# Side-chain swaps in a minibinder against a type I restriction enzyme R domain protein

The binder covers a helical stretch of its target and the loops beside it, a surface where nonpolar side chains lie among acidic and basic ones. The target is a type I restriction enzyme R protein N-terminal domain-containing protein from Gammaproteobacteria, and the binder is a helical miniprotein of 67 residues.

Target sequence: MNEDIKTQLREKPAVGEQVINALQFFINNDRFLLEVDANEPTLTSQIGRYLQDEFPDYDVDCEYNRNIDGPKKVYLVTEHSGTINTDYKKLNLVVPDIIVHKRGNNHHNLLVVEFKKSTNNDSVAYAKDRIKLEAIKHDIRYTYGLFIELETNKKALKQPDSEVKNTYWI

Starting binder: SKAEYYANQLIKYYKQGNYKEARYYLKLTFKIKTEEARDILLALIFFFVDYGDYELGEEVLEDLKKQ

However believable they look, the structures and binding effects here are computed, not measured. Each trial is made on the running best and compared with it, beginning with the starting binder.

## Trial 1: E to D at position 4

The binder's E4, in helix 1, rests against the target's Y75. Shortening it to D is expected to hurt. D4 hydrogen bonds to the target's Y88 instead, while the binder's N8 stops packing against I84 and its E35 loses a salt bridge to R141. The new bonds, including a salt bridge from binder R38 to target D139, apparently do not cover the losses.

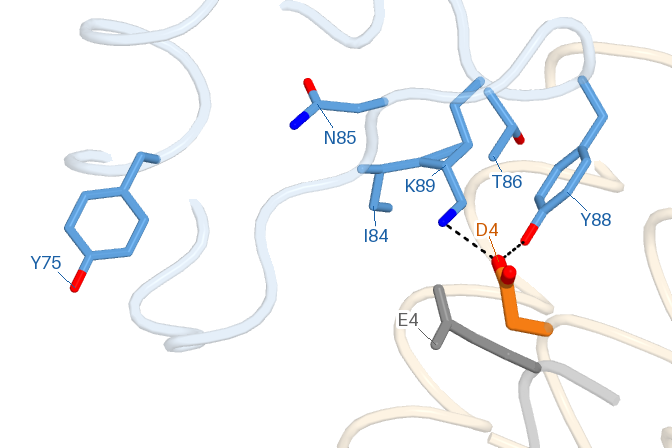
E to D at position 4 near the target's Y75, I84 and Y88, with the old side chain in gray, the new one in orange and target residues in blue. Only one of the repeated predictions is pictured each time, with dashes for its possible hydrogen bonds; the text follows the consensus of the predictions, so the two can differ.

## Trial 2: G to A at position 57

G57, in the binder's helix 4, has no lasting contact with the target. With A there, the design is a poorer predicted binder. The added methyl only grazes the target's I131, and the contacts do not explain the decline.

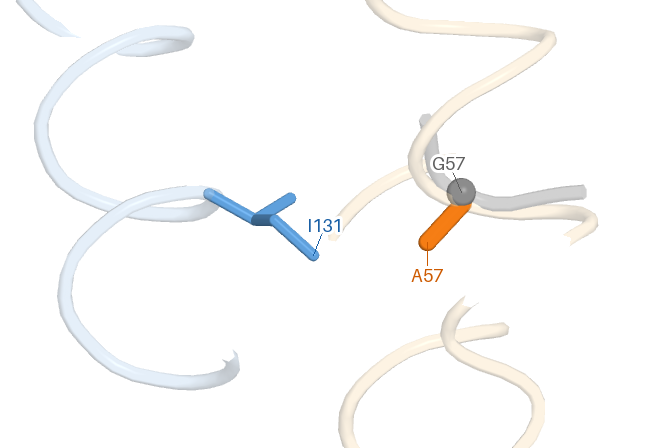
G to A at position 57, beside the target's I131.

## Trial 3: L to R at position 64

L64 in helix 4 lies against the target's A135 and H138. The predicted effect of R is negative. The model cannot place this binder with confidence, perhaps because a long, charged side chain is a poor substitute for leucine over the small, nonpolar A135.

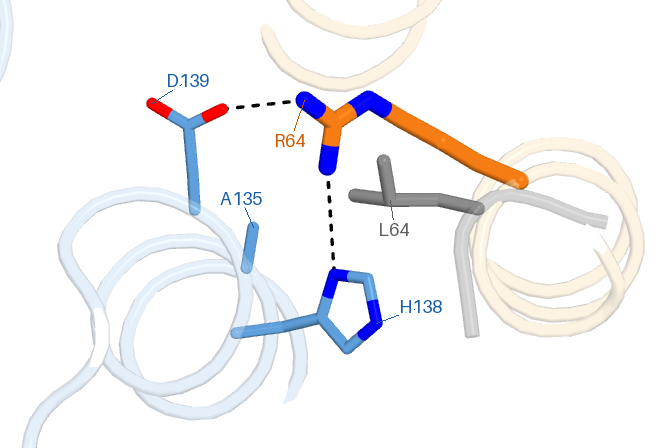
L to R at position 64, with the target's A135, H138 and D139.

## Trial 4: E to K at position 4

This swap reverses the charge of the binder residue that leans on the target's Y75. Predicted binding is about unchanged, and the running best stays. K4 lies along the target's I84 and hydrogen bonds to its backbone, which suggests that the position does not need a negative charge.

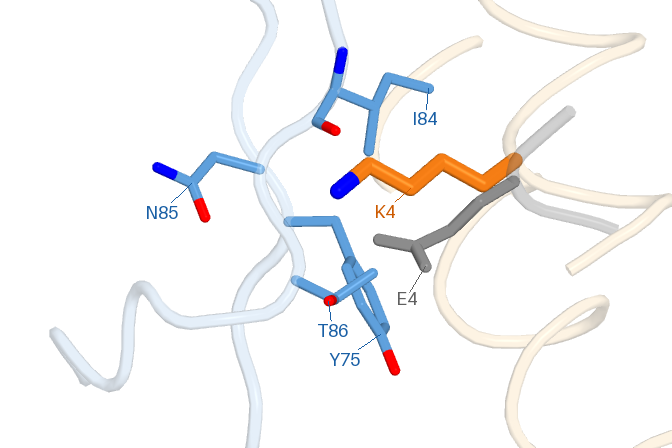
E to K at position 4, with the target's Y75, I84, N85 and T86.

## Trial 5: A to G at position 7 and I to V at position 40

The binder's A7 in helix 1 and I40 in helix 3 both touch the target's I84, and I40 also meets Y75. Together the swaps make the design less likely to bind, by the model. No reliable arrangement of the complex emerges. Each swap removes a carbon from the packing around I84, and glycine can loosen a helix, but their effects cannot be separated.

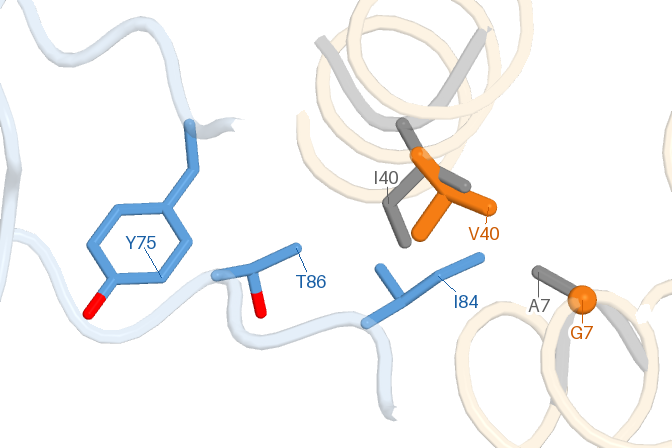
I to V at position 40 and A to G at position 7, with the target's Y75, I84 and T86.

## Trial 6: A to G at position 7 and T to V at position 29

The swap at A7, which contacts the target's I84, now comes with one at T29, a helix 2 residue with no regular partner on the target. This pair is expected to hurt. G7 hardly reaches I84, and V29 makes no stable contact. The binder's L44 picks up I84 as N8 lets go of it. Glycine at 7 is a suspect in both this trial and the previous one, though it is never tested alone.

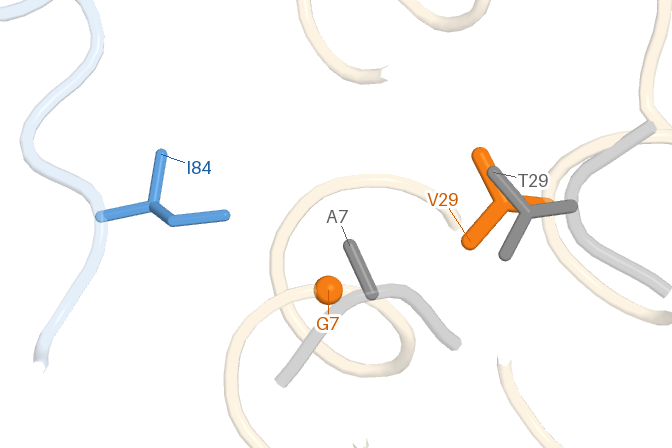
A to G at position 7 and T to V at position 29, with the target's I84.

## Trial 7: N to S at position 8

N8 in helix 1 sits against the target's T83 and I84 and hydrogen bonds to the I84 backbone. Serine gives a poorer predicted binder. S8 bonds to the backbone of the target's G82, and the binder's K15 reaches E79, but the smaller side chain probably covers this loop less well.

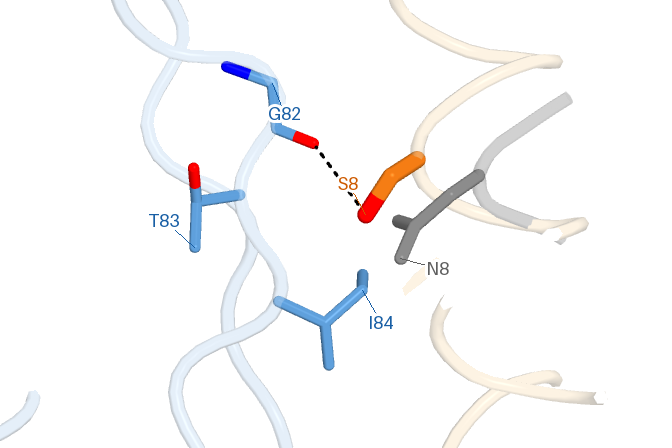
N to S at position 8, with the target's G82, T83 and I84.

## Trial 8: I to F at position 11

The binder's I11, in helix 1, makes a nonpolar contact with the target's V77. For F, the predicted effect is negative. The binder's placement becomes uncertain, so it is only a guess that the rigid ring is too bulky for this spot.

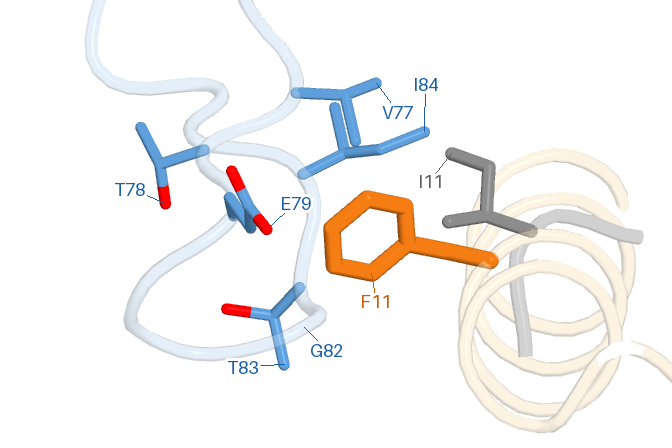
I to F at position 11, with the target's V77 and nearby residues including T83 and I84.

## Trial 9: F to H at position 46

F46 in helix 3 nestles among the target's L93, V94, K132 and I136. Histidine makes the design far less likely to bind, by the model. No dependable docked structure results. A smaller, polar ring probably cannot replace phenylalanine in such a hydrophobic patch, where its nitrogens would struggle to find hydrogen-bond partners.

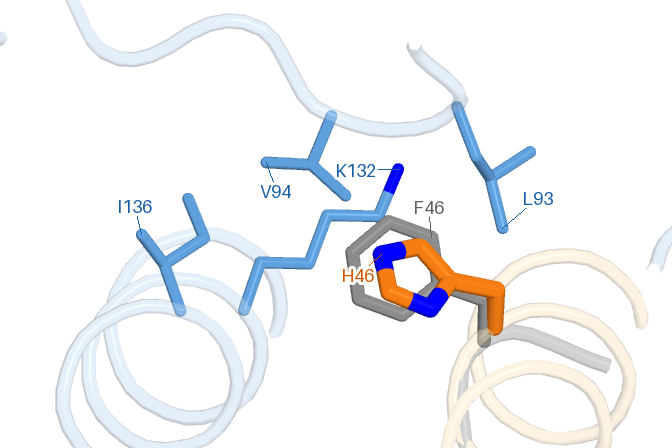
F to H at position 46, with the target's L93, V94, K132 and I136.

## Trial 10: E to D at position 4 and D to H at position 39

The binder's E4 and its D39, in helix 3, both touch the target's Y75. D39 also forms a salt bridge with K72 and sits close to the like-charged D139. The pair of swaps is expected to help greatly, and the design becomes the running best.

H39 packs against the target's Y88 and D139 and hydrogen bonds to D139, while D4 only brushes I84 and T86. The binder's R38 also gains a salt bridge to D139, as it does in trial 1. Since D4 alone is predicted to hurt, H39 is the likely source of the gain, presumably by replacing charge repulsion with hydrogen bonding.

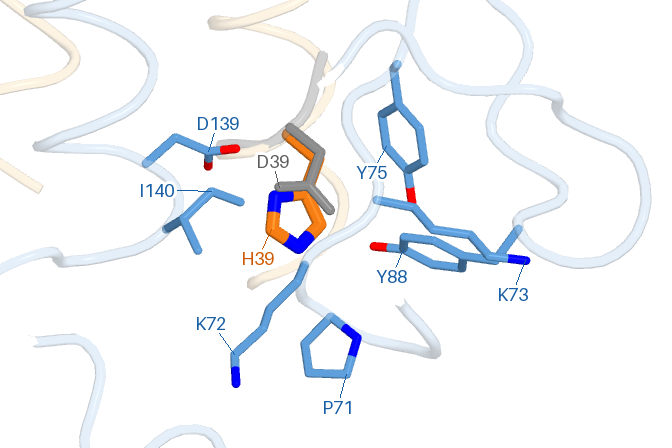
D to H at position 39, with target residues including K72, Y75, Y88 and D139.

## Trial 11: H to Q at position 39 and L to R at position 61

In the running best, H39 engages the target's D139 and Y88, and L61 in helix 4 covers I131, E134 and A135. The swapped design is a much poorer predicted binder. The model settles on no trustworthy complex. Glutamine can hydrogen bond but lacks the ring, and arginine brings charge onto a partly nonpolar patch. Either could be responsible.

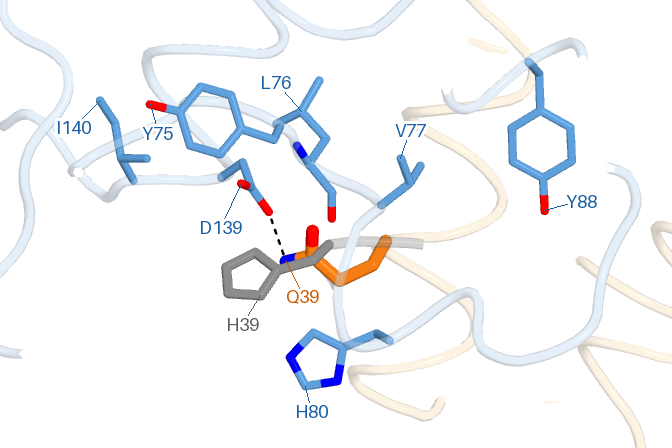
H to Q at position 39, with target residues including Y75, Y88 and D139.

## Trial 12: I to T at position 45 and L to E at position 61

The binder's I45, in helix 3, and L61 share the target's A135, with L61 also touching I131 and E134. The predicted effect is strongly negative. The binding geometry is left unresolved. Both swaps put polar groups near A135, and E61 may also repel the target's E134, so neither can be singled out.

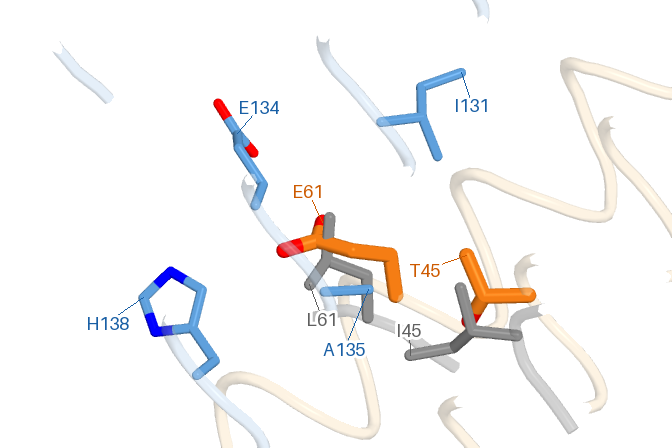
L to E at position 61 and I to T at position 45, with the target's I131, E134, A135 and H138.

## Trial 13: L to S at position 42

L42 in helix 3 contacts the target's V74, A135, I136 and D139. With serine, the design is more likely to bind, by the model, and takes over as the running best, keeping D4 and H39.

S42 hydrogen bonds to the target's D139, and the binder's F46 now reaches A135. H39 loses its Y88 contact and its backbone bond to D139 but keeps its side-chain bond. A small hydroxyl probably suits the neighboring carboxylate better than a bulky hydrocarbon does.

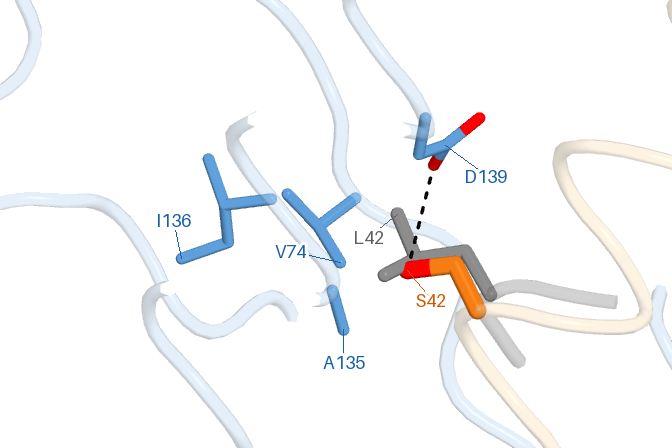
L to S at position 42, with the target's V74, A135, I136 and D139.

## Trial 14: K to D at position 33

K33 lies in a binder loop and has no persistent contact with the target. Reversing its charge is expected to hurt badly. D33 has no such contact either, yet the binder's E58 slips off I131, L64 leaves A135 and D139, and E62 approaches the like-charged E134. The local contacts offer no explanation, though an effect on the binder's own fold is possible.

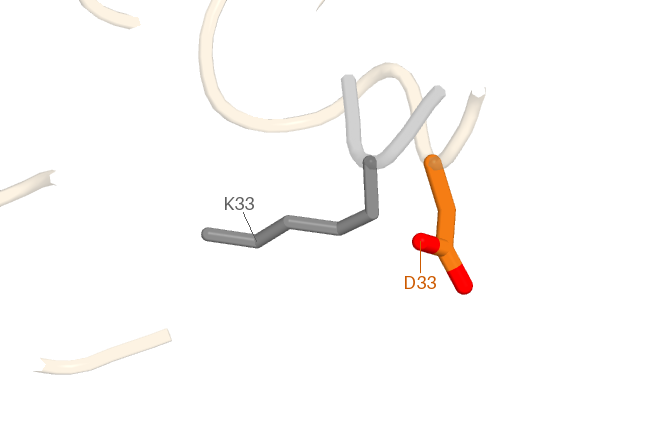
K to D at position 33, with no target residue close enough to be drawn.

## Trial 15: K to F at position 15 and V to A at position 49

K15 in helix 1 has no consistent target partner, while V49 in helix 3 rests on the target's K128 and I131. The result is a poorer predicted binder. F15 finds the target's V77 and A49 touches K132, but the binder shifts and its L61 comes off A135. The new aromatic contact, the smaller side chain at 49, or both may drive the shift.

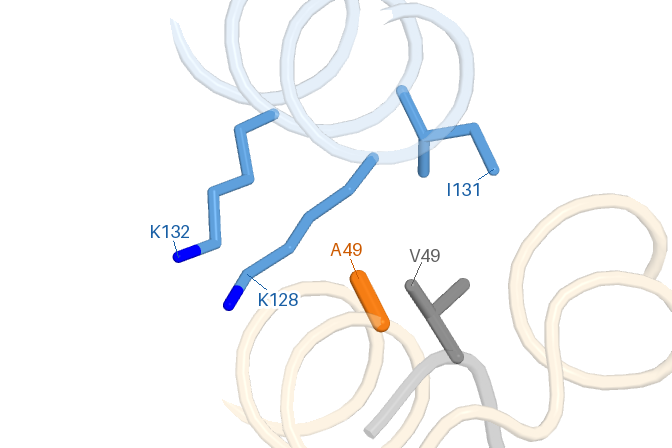
V to A at position 49, with the target's K128, I131 and K132.

## Trial 16: H to D at position 39 and S to F at position 42

The binder's H39 and S42 both hydrogen bond to the target's D139, and H39 also touches Y75. By the model, these swaps make binding far less likely. D39 forms a salt bridge with the target's K73 but again sits near D139, and F42 packs against K73, A135, I136 and D139. The binder's R38 also loses its backbone bond to D139. The added packing seemingly cannot offset renewed repulsion and lost hydrogen bonds, though the share of each swap is unknown.

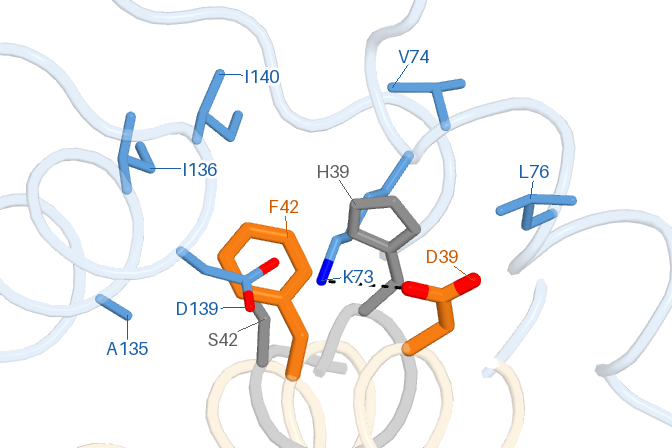
S to F at position 42 and H to D at position 39, with target residues including K73, A135, I136 and D139.

## The overall best design

The best design comes from trial 13 and carries E to D at position 4, D to H at position 39 and L to S at position 42. It is a far better predicted binder than the start, with a confidently modelled interface formed mainly by helices 3 and 4.

Final binder: SKADYYANQLIKYYKQGNYKEARYYLKLTFKIKTEEARHILSALIFFFVDYGDYELGEEVLEDLKKQ

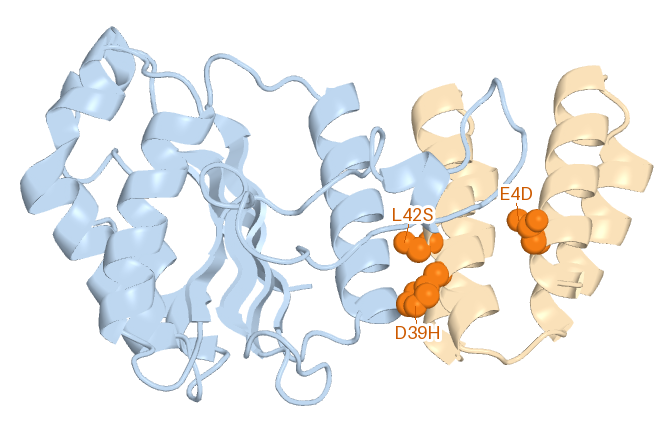
The final complex, with the target in pale blue, the binder in pale orange and the side chains that differ from the start as orange spheres.

## What this target wants from a binder

The predictions favor hydrogen-bond donors around the target's D139, supplied by the binder's R38, H39 and a small S42. Next to these they favor nonpolar packing, with F46 against the target's V94, K132, A135 and I136, V49 against K128 and I131, and I45, L61 and L64 around A135. The evidence for positions 45, 49 and 61 comes only from paired swaps.

Charged binder residues complete the modelled interface, with D50 pairing with the target's K128 and K132, E58 with R130, and K65 with E134. These are untested, as is the binder's Y54 against V124 and K128.

The predictions argue against an acid at position 39, bulk at 42, a polar ring at 46 and charge at 61 or 64. They also favor keeping K33, G57 and the helix 1 residues A7, N8 and I11, even though none holds a steady contact in the final complex.